Nanobody substitutions at the active-site face of thioredoxin

The nanobody covered the surface around thioredoxin's active-site cysteines: a loop with an exposed tryptophan, the start of a helix bearing a tyrosine and two arginines, and the loops alongside. All structures and binding outcomes here were predicted by computer, and none was measured.

Target sequence: MMAPITGTANIDKVLTEGDVILGFSAPWCGYCRRLRPMVEKLSGEIETPIYGINVDEDEEIAKRYEVETIPTLIYFHEGKPVNRIIGYGNVGYNDLKSFVEKASQ

Starting nanobody: EVQLVESGGGLVQPGRSLTLSCAASGFLALYPEVGWYRQAPGKQRELVAAILGGETDYADSVKGRFTISRDNAKNSIYLQMNSLRPEDTALYYCAALNPQRTLKAYWGQGTQVTVSS

Structure prediction before any mutation:
Amino acid sequence: MMAPITGTANIDKVLTEGDVILGFSAPWCGYCRRLRPMVEKLSGEIETPIYGINVDEDEEIAKRYEVETIPTLIYFHEGKPVNRIIGYGNVGYNDLKSFVEKASQ
Amino acid sequence: EVQLVESGGGLVQPGRSLTLSCAASGFLALYPEVGWYRQAPGKQRELVAAILGGETDYADSVKGRFTISRDNAKNSIYLQMNSLRPEDTALYYCAALNPQRTLKAYWGQGTQVTVSS
């Protein structure tokens, strides 16, 4: 299950607690709505936690990681971004799986 | 940037129809996503209808009754609302979105729709 997270302190904390995926989205974003069920499915099939960030609430975090489009997922290892996927357009579940598999190698 | 002005709201009886219009200042064709959202008192703003990538998305509660359309030449977005119900009562907002250019949505000021006997 993808859990919502807000606030720089909370986000910084989860980045120190092992591998983590941050998903950047907004409630008004159509492709975010389309992608969400696939992200929820992925979340139930992997051990890496996935947190959802609403860019309207956390503009500084989006800026820090150079998120310029949404939806965007970033995989973090040891607090550092090691892979990202931009979910605009026809991104599917297999693309999300590949994104995670590549980051965990 | 785009500015949006909604119109066409009003007080109507259940079962009647309304057409909402949204006039854009600026180049609506630059915004691949357009939509109508609504907010009832004490509730969060929710999706009503959107045009996205050549496809339309509708909230389940409005499917078959509402139709979204856009006319880029007239810089306008429309919502045809048929078979109106009291639960459709809300402030209706149009939106224009290009999340590949900006993480900011552009919203109108809203037009009130009230469905009551």
């Amino acid at each position: 299950m993808m859990a919502p997270i807000t606030g720089t302190a909370n986000i910084d904390k989860v980045l120190t607690e092992g591998d983590v995926i941050l998903g950047f989205s907004a409630p008004w974003c159509g492709y975010c709505r389309r992608l969400r069920p696939m992200v929820e499915k992925l979340s139930g099939e992997i051990e890496t936690p996935i947190y959802g960030i609403n860019v309207d609430e956390d503009e500084e975090i989006a800026k820090r990681y150079e998120v310029e489009t949404i939806p965007t997922l970033i995989y973090f290892h040891e607090g550092k971004p090691v892979n990202r996927i931009i979910g605009y357009g026809n991104v599917g579940y297999n693309d999300l799986k590949s994104f995670v598999e590549k980051a965990s190698q | 940037e785009v500015q949006l002005v909604e119109s066409g709201g009003g007080l109507v009886q259940p079962g009647r129809s309304l057409t909402l219009s949204c006039a854009a200042s600026g180049f609506l064709a630059l915004y691949p996503e357009v939509g109508w959202y609504r907010q009832a008192p004490g509730k969060q703003r929710e999706l009503v209808a959107a045009i996205l990538g050549g496809e339309t998305d509708y909230a389940d509660s409005v499917k078959g009754r509402f139709t979204i359309s856009r006319d880029n030449a007239k810089n306008s977005i429309y919502l045809q609302m048929n078979s109106l119900r009291p639960e459709d009562t809300a402030l209706y907002y149009c939106a224009a979105l290009n999340p590949q250019r900006t993480l900011k949505a552009y919203w109108g000021q809203g037009t009130q729709v009230t469905v009551s006997s």

Residues were numbered sequentially along each chain, without an antibody numbering scheme. In the starting design, which served as the first lead, the binder's Y37, L97, A105 and W107 gathered around target W28, with Y37 also hydrogen bonding to that residue's backbone and to target R33. Along the helix, binder E33 bonded to the backbone of target G30, binder L47 lay against target R33, binder L52 covered target G30 and Y31, and binder E55 formed a salt bridge with target R34. From CDR3, Q100 rested on target Y88, and L103 sat among target V55, E68, T69 and I70.

The first design combined G53F and D57E in CDR2 and was expected to enhance affinity, so it became the current lead. The glycine had only grazed target Y31, whereas the phenylalanine lay against both Y31 and Y88. The aspartate had hardly reached target R33 and R34, while the longer glutamate made a salt bridge with R33, as did binder E33. Both changes made chemical sense, but this design could not separate their contributions.

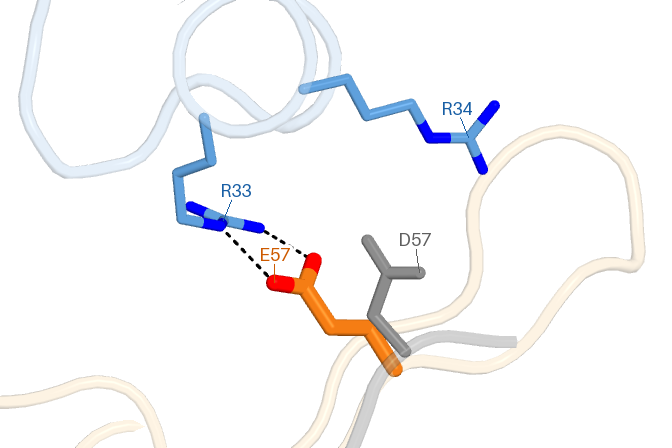
Binder D57E beside target R33 and R34, with the old side chain in gray, the new one in orange and target residues in blue. Dashes in these pictures mark polar contacts in a single prediction; only those that persist from model to model count as bonds in the text.

L52Q, also in CDR2, was expected to reduce affinity. Leucine had covered target G30 and Y31, but glutamine kept only G30, and uncovering the tyrosine probably cost something. Binder Q100 gained a hydrogen bond to target Y88, while binder E33 lost its bridge to target R33 and binder P99 its backbone bond to target T69.

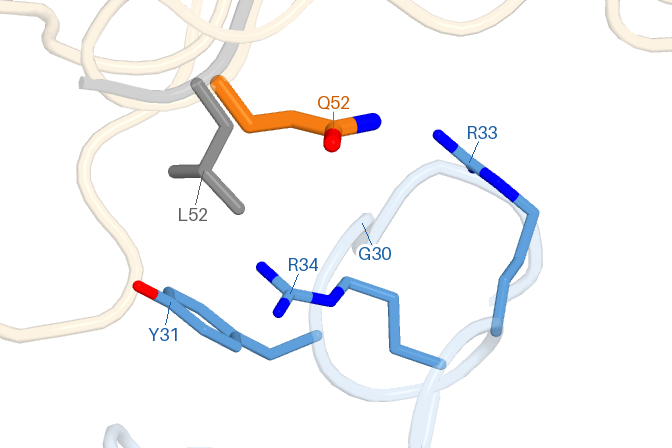
Binder L52Q with target G30, Y31, R33 and R34.

With P99S in CDR3, the prediction was for enhanced affinity, and the substitution was carried forward. Proline had leaned on target Y88. Serine kept the backbone bond to target T69 and bonded to the backbone of target I70 through both its own backbone and its hydroxyl. Proline has neither an amide hydrogen nor a hydroxyl to offer, and the new pairing apparently outweighed the loss of Y88 contact here and at binder F53.

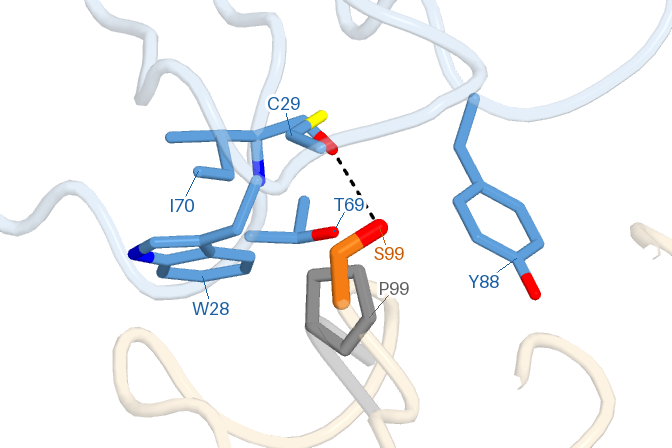
Binder P99S among target W28, C29, T69, I70 and Y88.

L52E was expected to reduce affinity sharply. Glutamate formed a salt bridge with target R34 but gave up leucine's nonpolar contact with G30, Y31 and R34. Binder E33 also lost its links to target G30 and R33, and binder Y37 its bond to the target W28 backbone. An ion pair seemed a poor exchange for covering the start of the helix.

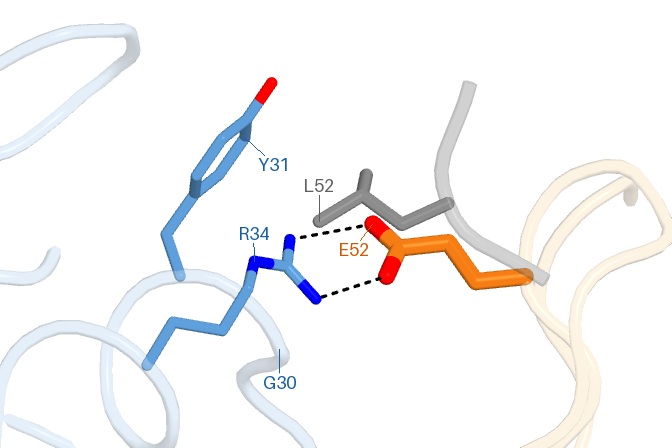
Binder L52E with target G30, Y31 and R34.

A large reduction in affinity was also predicted for T102L in CDR3. Threonine had only brushed target W28 and E68, and leucine found no steady partner. Nearby, binder S99 met target W28 but lost its bond to T69, and binder R101 paired backbones with target E68. These shifts hinted at a changed loop shape but did not explain so large a penalty.

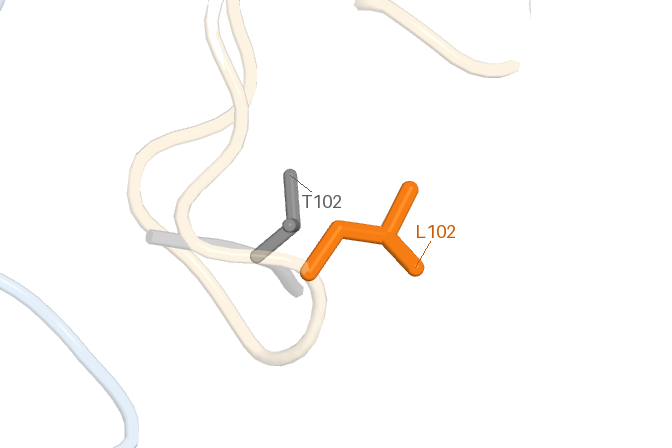
Binder T102L, with no target residue close enough to be drawn.

Q100L left the expected affinity about the same and was not kept. Leucine rested on target Y88 as glutamine had, and binder F53 regained contact with that ring. A more hydrophobic side chain here brought no evident benefit.

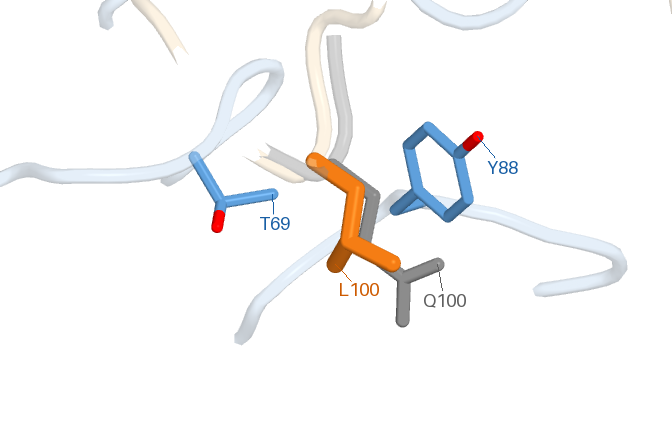
Binder Q100L beside target T69 and Y88.

The next design, L52W, was expected to reduce affinity greatly. Tryptophan touched target G30, Y31 and R34 just as leucine did, and contacts appeared elsewhere, including a salt bridge from binder E57 to target R34. However, binder Y37 lost its hydrogen bond to target R33, and binder S99 lost bonds to target T69 and I70. The bulky indole may have shifted how the nanobody sat.

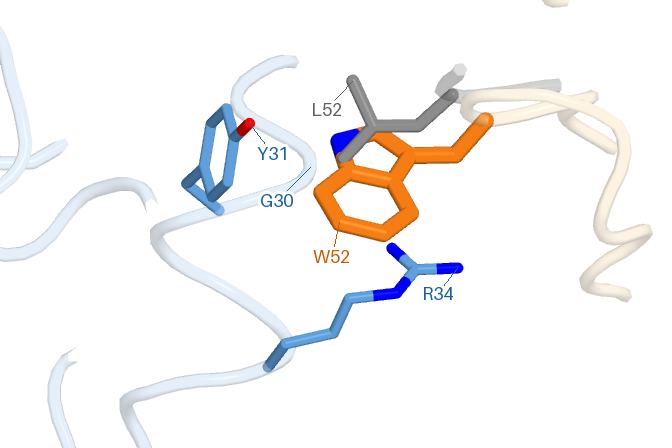
Binder L52W against target G30, Y31 and R34.

Shortening a CDR3 side chain with L97A was expected to enhance affinity, and this design became the current lead. Alanine still touched target W28. Binder S99 now reached that tryptophan too, though it lost its bond to target T69, and binder L103 added target V67. The smaller residue plausibly let the loop settle more closely around the indole.

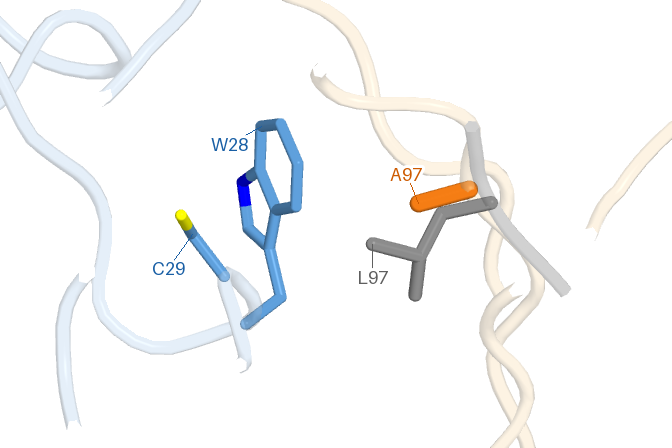
Binder L97A beside target W28 and C29.

For L52F, the expectation was reduced affinity. The ring kept leucine's contacts with target G30 and Y31 and added R34, which also formed a bridge with binder E57. The cost seemed to lie farther away, where binder Y37 lost its hydrogen bonds to target W28 and R33, and binder L103 slipped off target V55.

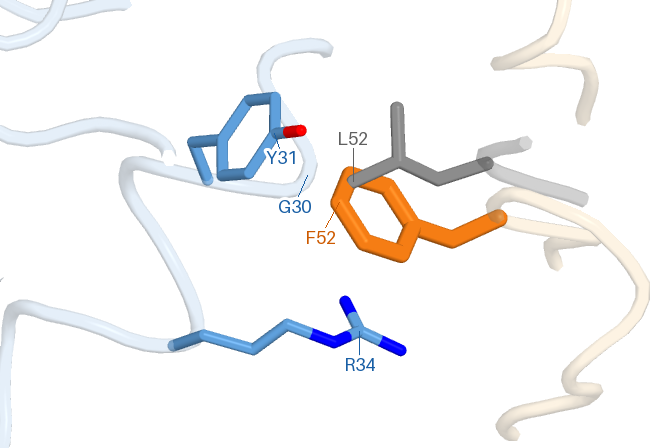
Binder L52F with target G30, Y31 and R34.

A105W, late in CDR3, was expected to reduce affinity by a wide margin. Alanine had touched target W28, and tryptophan reached C29 as well. Yet binder A97 and S99 both came away from W28, and S99 lost its backbone pairing with target I70. The added ring probably crowded a space that the target's own tryptophan already filled.

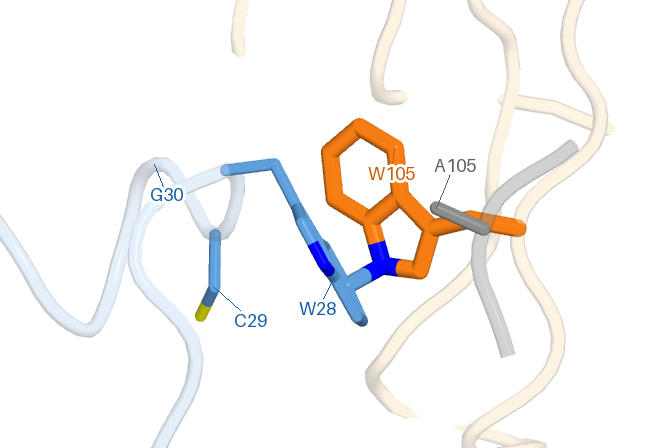
Binder A105W near target W28, C29 and G30.

Q100V made no appreciable difference to predicted affinity, so the current lead kept its glutamine. Valine preserved the contact with target Y88, and its backbone and that of binder S99 both gained hydrogen bonds to target T69. Those extra bonds appeared to count for little.

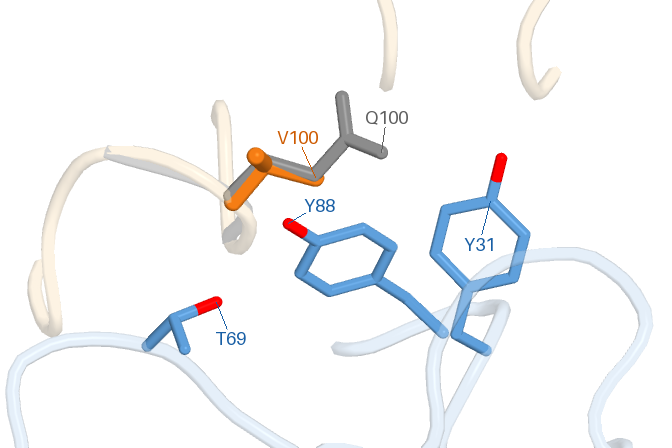
Binder Q100V with target Y31, T69 and Y88.

L52Y was expected to enhance affinity and joined the current lead. Tyrosine covered target G30 and Y31, as leucine had, and the rest of the interface held, including the binder Y37 bonds lost with phenylalanine. A flat ring can lie well over a glycine and against another aromatic residue, but the contacts did not explain why the hydroxyl set tyrosine apart from phenylalanine.

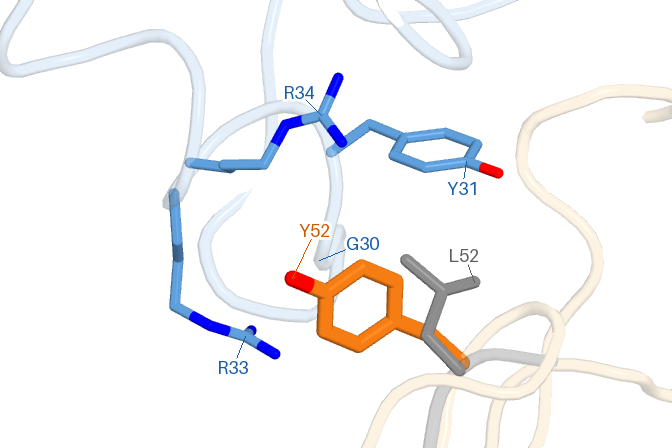
Binder L52Y with target G30, Y31, R33 and R34.

With A97V, affinity was expected to fall steeply. Valine still touched target W28, but binder S99 lost both its contact with that ring and its hydrogen bonds to target I70. Together with the leucine result, this suggested a tight space best suited to alanine, where branching close to the backbone could be especially awkward.

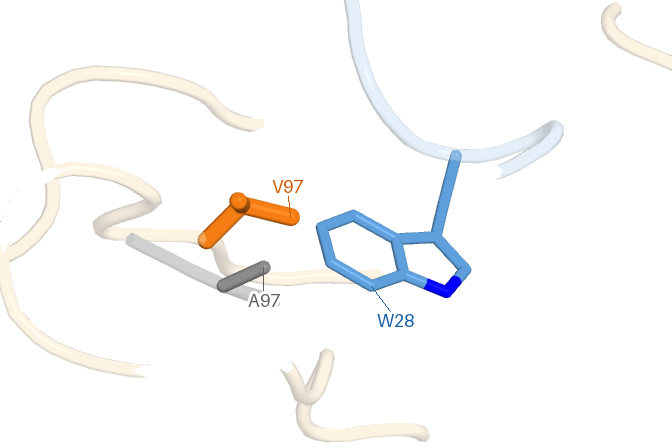
Binder A97V beside target W28.

E57D restored the starting residue with essentially no change in expected affinity, and the current lead retained glutamate. Aspartate no longer lay along target R33 but still formed the salt bridge. Either acid therefore served in this setting, which pointed indirectly to G53F as the source of the first design's gain.

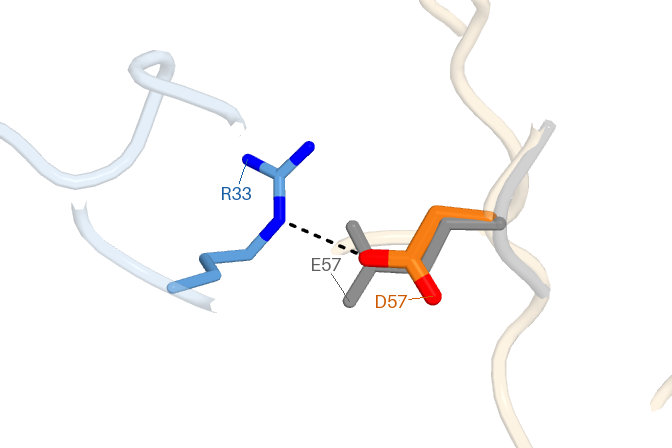
Binder E57D beside target R33.

Predicted affinity also held steady with R101T in CDR3, which was not adopted. Arginine had only skimmed target E68 and T69, and threonine skimmed E68 alone. Despite the nearby acid, the arginine had formed no salt bridge, so there was probably little to lose.

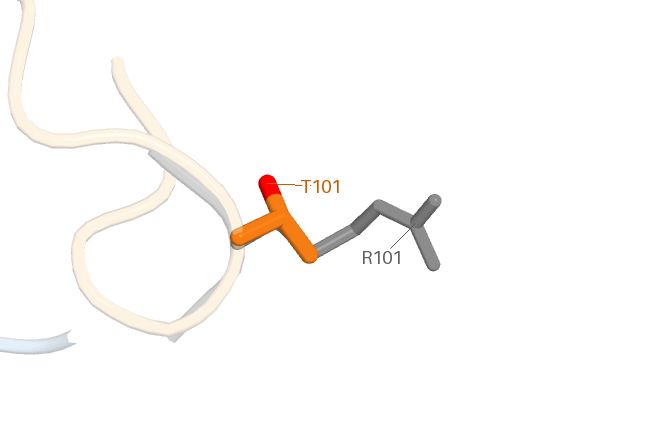
Binder R101T, with no target residue near enough to be shown.

Q100I was expected neither to enhance nor to reduce affinity, and the current lead stood. Isoleucine stayed on target Y88 and added contact and a backbone bond with T69, while glutamine's bond to the target I70 backbone disappeared, as did the one from the binder S99 side chain. Like leucine and valine, it suggested a tolerant position.

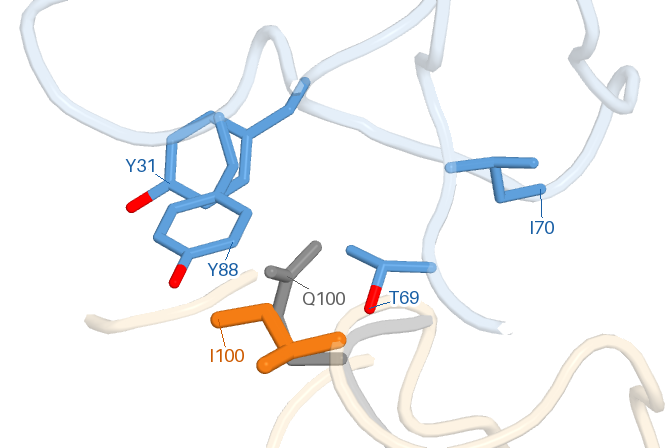
Binder Q100I among target Y31, T69, I70 and Y88.

Back in CDR2, F53L was expected to reduce affinity. Leucine still met target Y31, and binder E33 gained contact with that ring, so no partner was lost. A reasonable inference was that phenylalanine's broad aromatic surface matched the tyrosine better than an aliphatic side chain could.

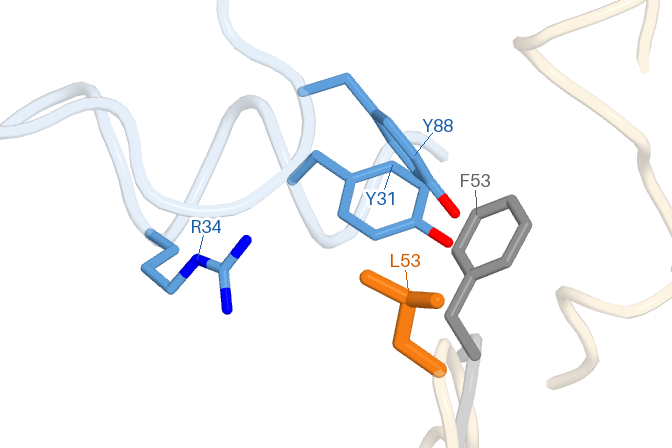
Binder F53L with target Y31, R34 and Y88.

Reduced affinity was likewise expected from S99E. Glutamate touched target W28 and Y88 but made none of serine's hydrogen bonds to I70, and binder Q100 lost its bond there too. A new contact between binder E33 and target C29 did not compensate. The longer, charged side chain probably could not tuck in against the target backbone.

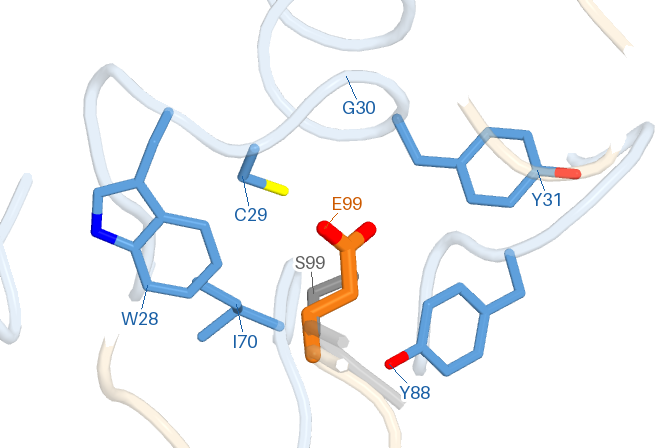
Binder S99E among target W28, C29, G30, Y31, I70 and Y88.

The CDR3 substitution L103Y was expected to reduce affinity. Tyrosine kept most of leucine's neighbors, lost target T69, reached A62 and hydrogen bonded to E59 and the E68 backbone, while binder K104 gained a salt bridge with target E59. Against that, binder Y37 lost its bond to target R33 and binder Q100 its bond to target I70. The larger ring may have reached the edge of the site at the expense of the fit nearer its center.

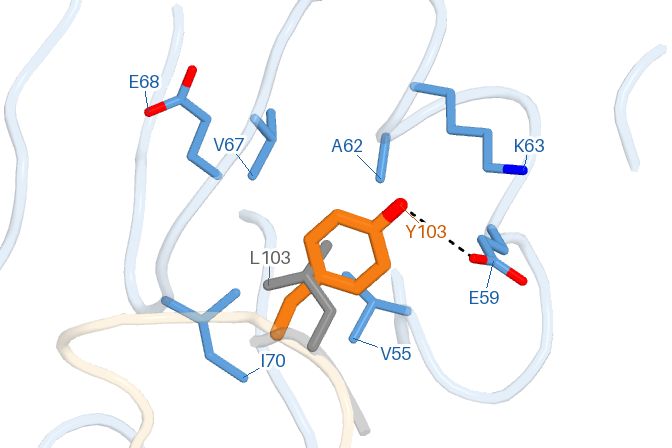
Binder L103Y among target V55, E59, A62, K63, V67, E68 and I70.

The best design overall was the one reached with L52Y, carrying G53F, D57E, P99S, L97A and L52Y. It was expected to have much higher affinity than the starting nanobody, and its interface was modelled with confidence.

Final nanobody: EVQLVESGGGLVQPGRSLTLSCAASGFLALYPEVGWYRQAPGKQRELVAAIYFGETEYADSVKGRFTISRDNAKNSIYLQMNSLRPEDTALYYCAAANSQRTLKAYWGQGTQVTVSS

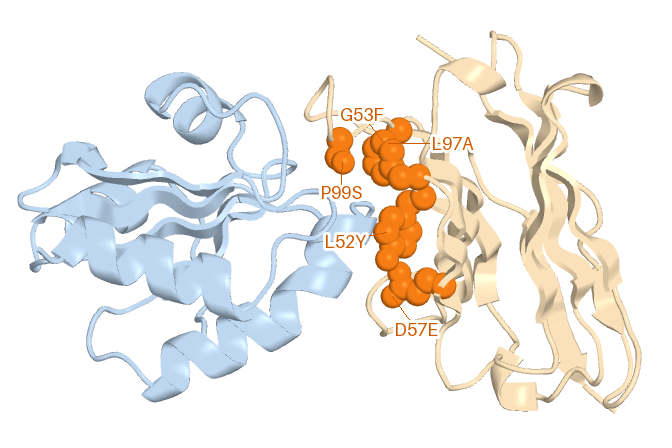
The final complex, with thioredoxin in pale blue, the nanobody in pale orange and side chains that differ from the start as orange spheres.

The predictions favored a binder that enclosed target W28 without crowding it, using framework aromatics Y37 and W107 and alanines at 97 and 105. Next to these, they favored serine at binder position 99 to bond with the target I70 backbone, and leucine at 103 for the hydrophobic patch of target V55, V67 and I70. Over target G30 and Y31, the preferred binder pair was tyrosine at 52 and phenylalanine at 53, with either acid at 57 facing target R33. Binder positions 100 and 101 tolerated the substitutions tried.

The predictions argued against extra bulk at binder positions 97, 103 and 105, proline or glutamate at 99, and leucine at 53 or 102. Position 52 was particularly selective, disfavoring glutamine, glutamate, tryptophan and even phenylalanine. New contacts generally did not improve expected affinity when they cost the hydrogen bonds of binder Y37 or the backbone pairing between binder S99 and target I70.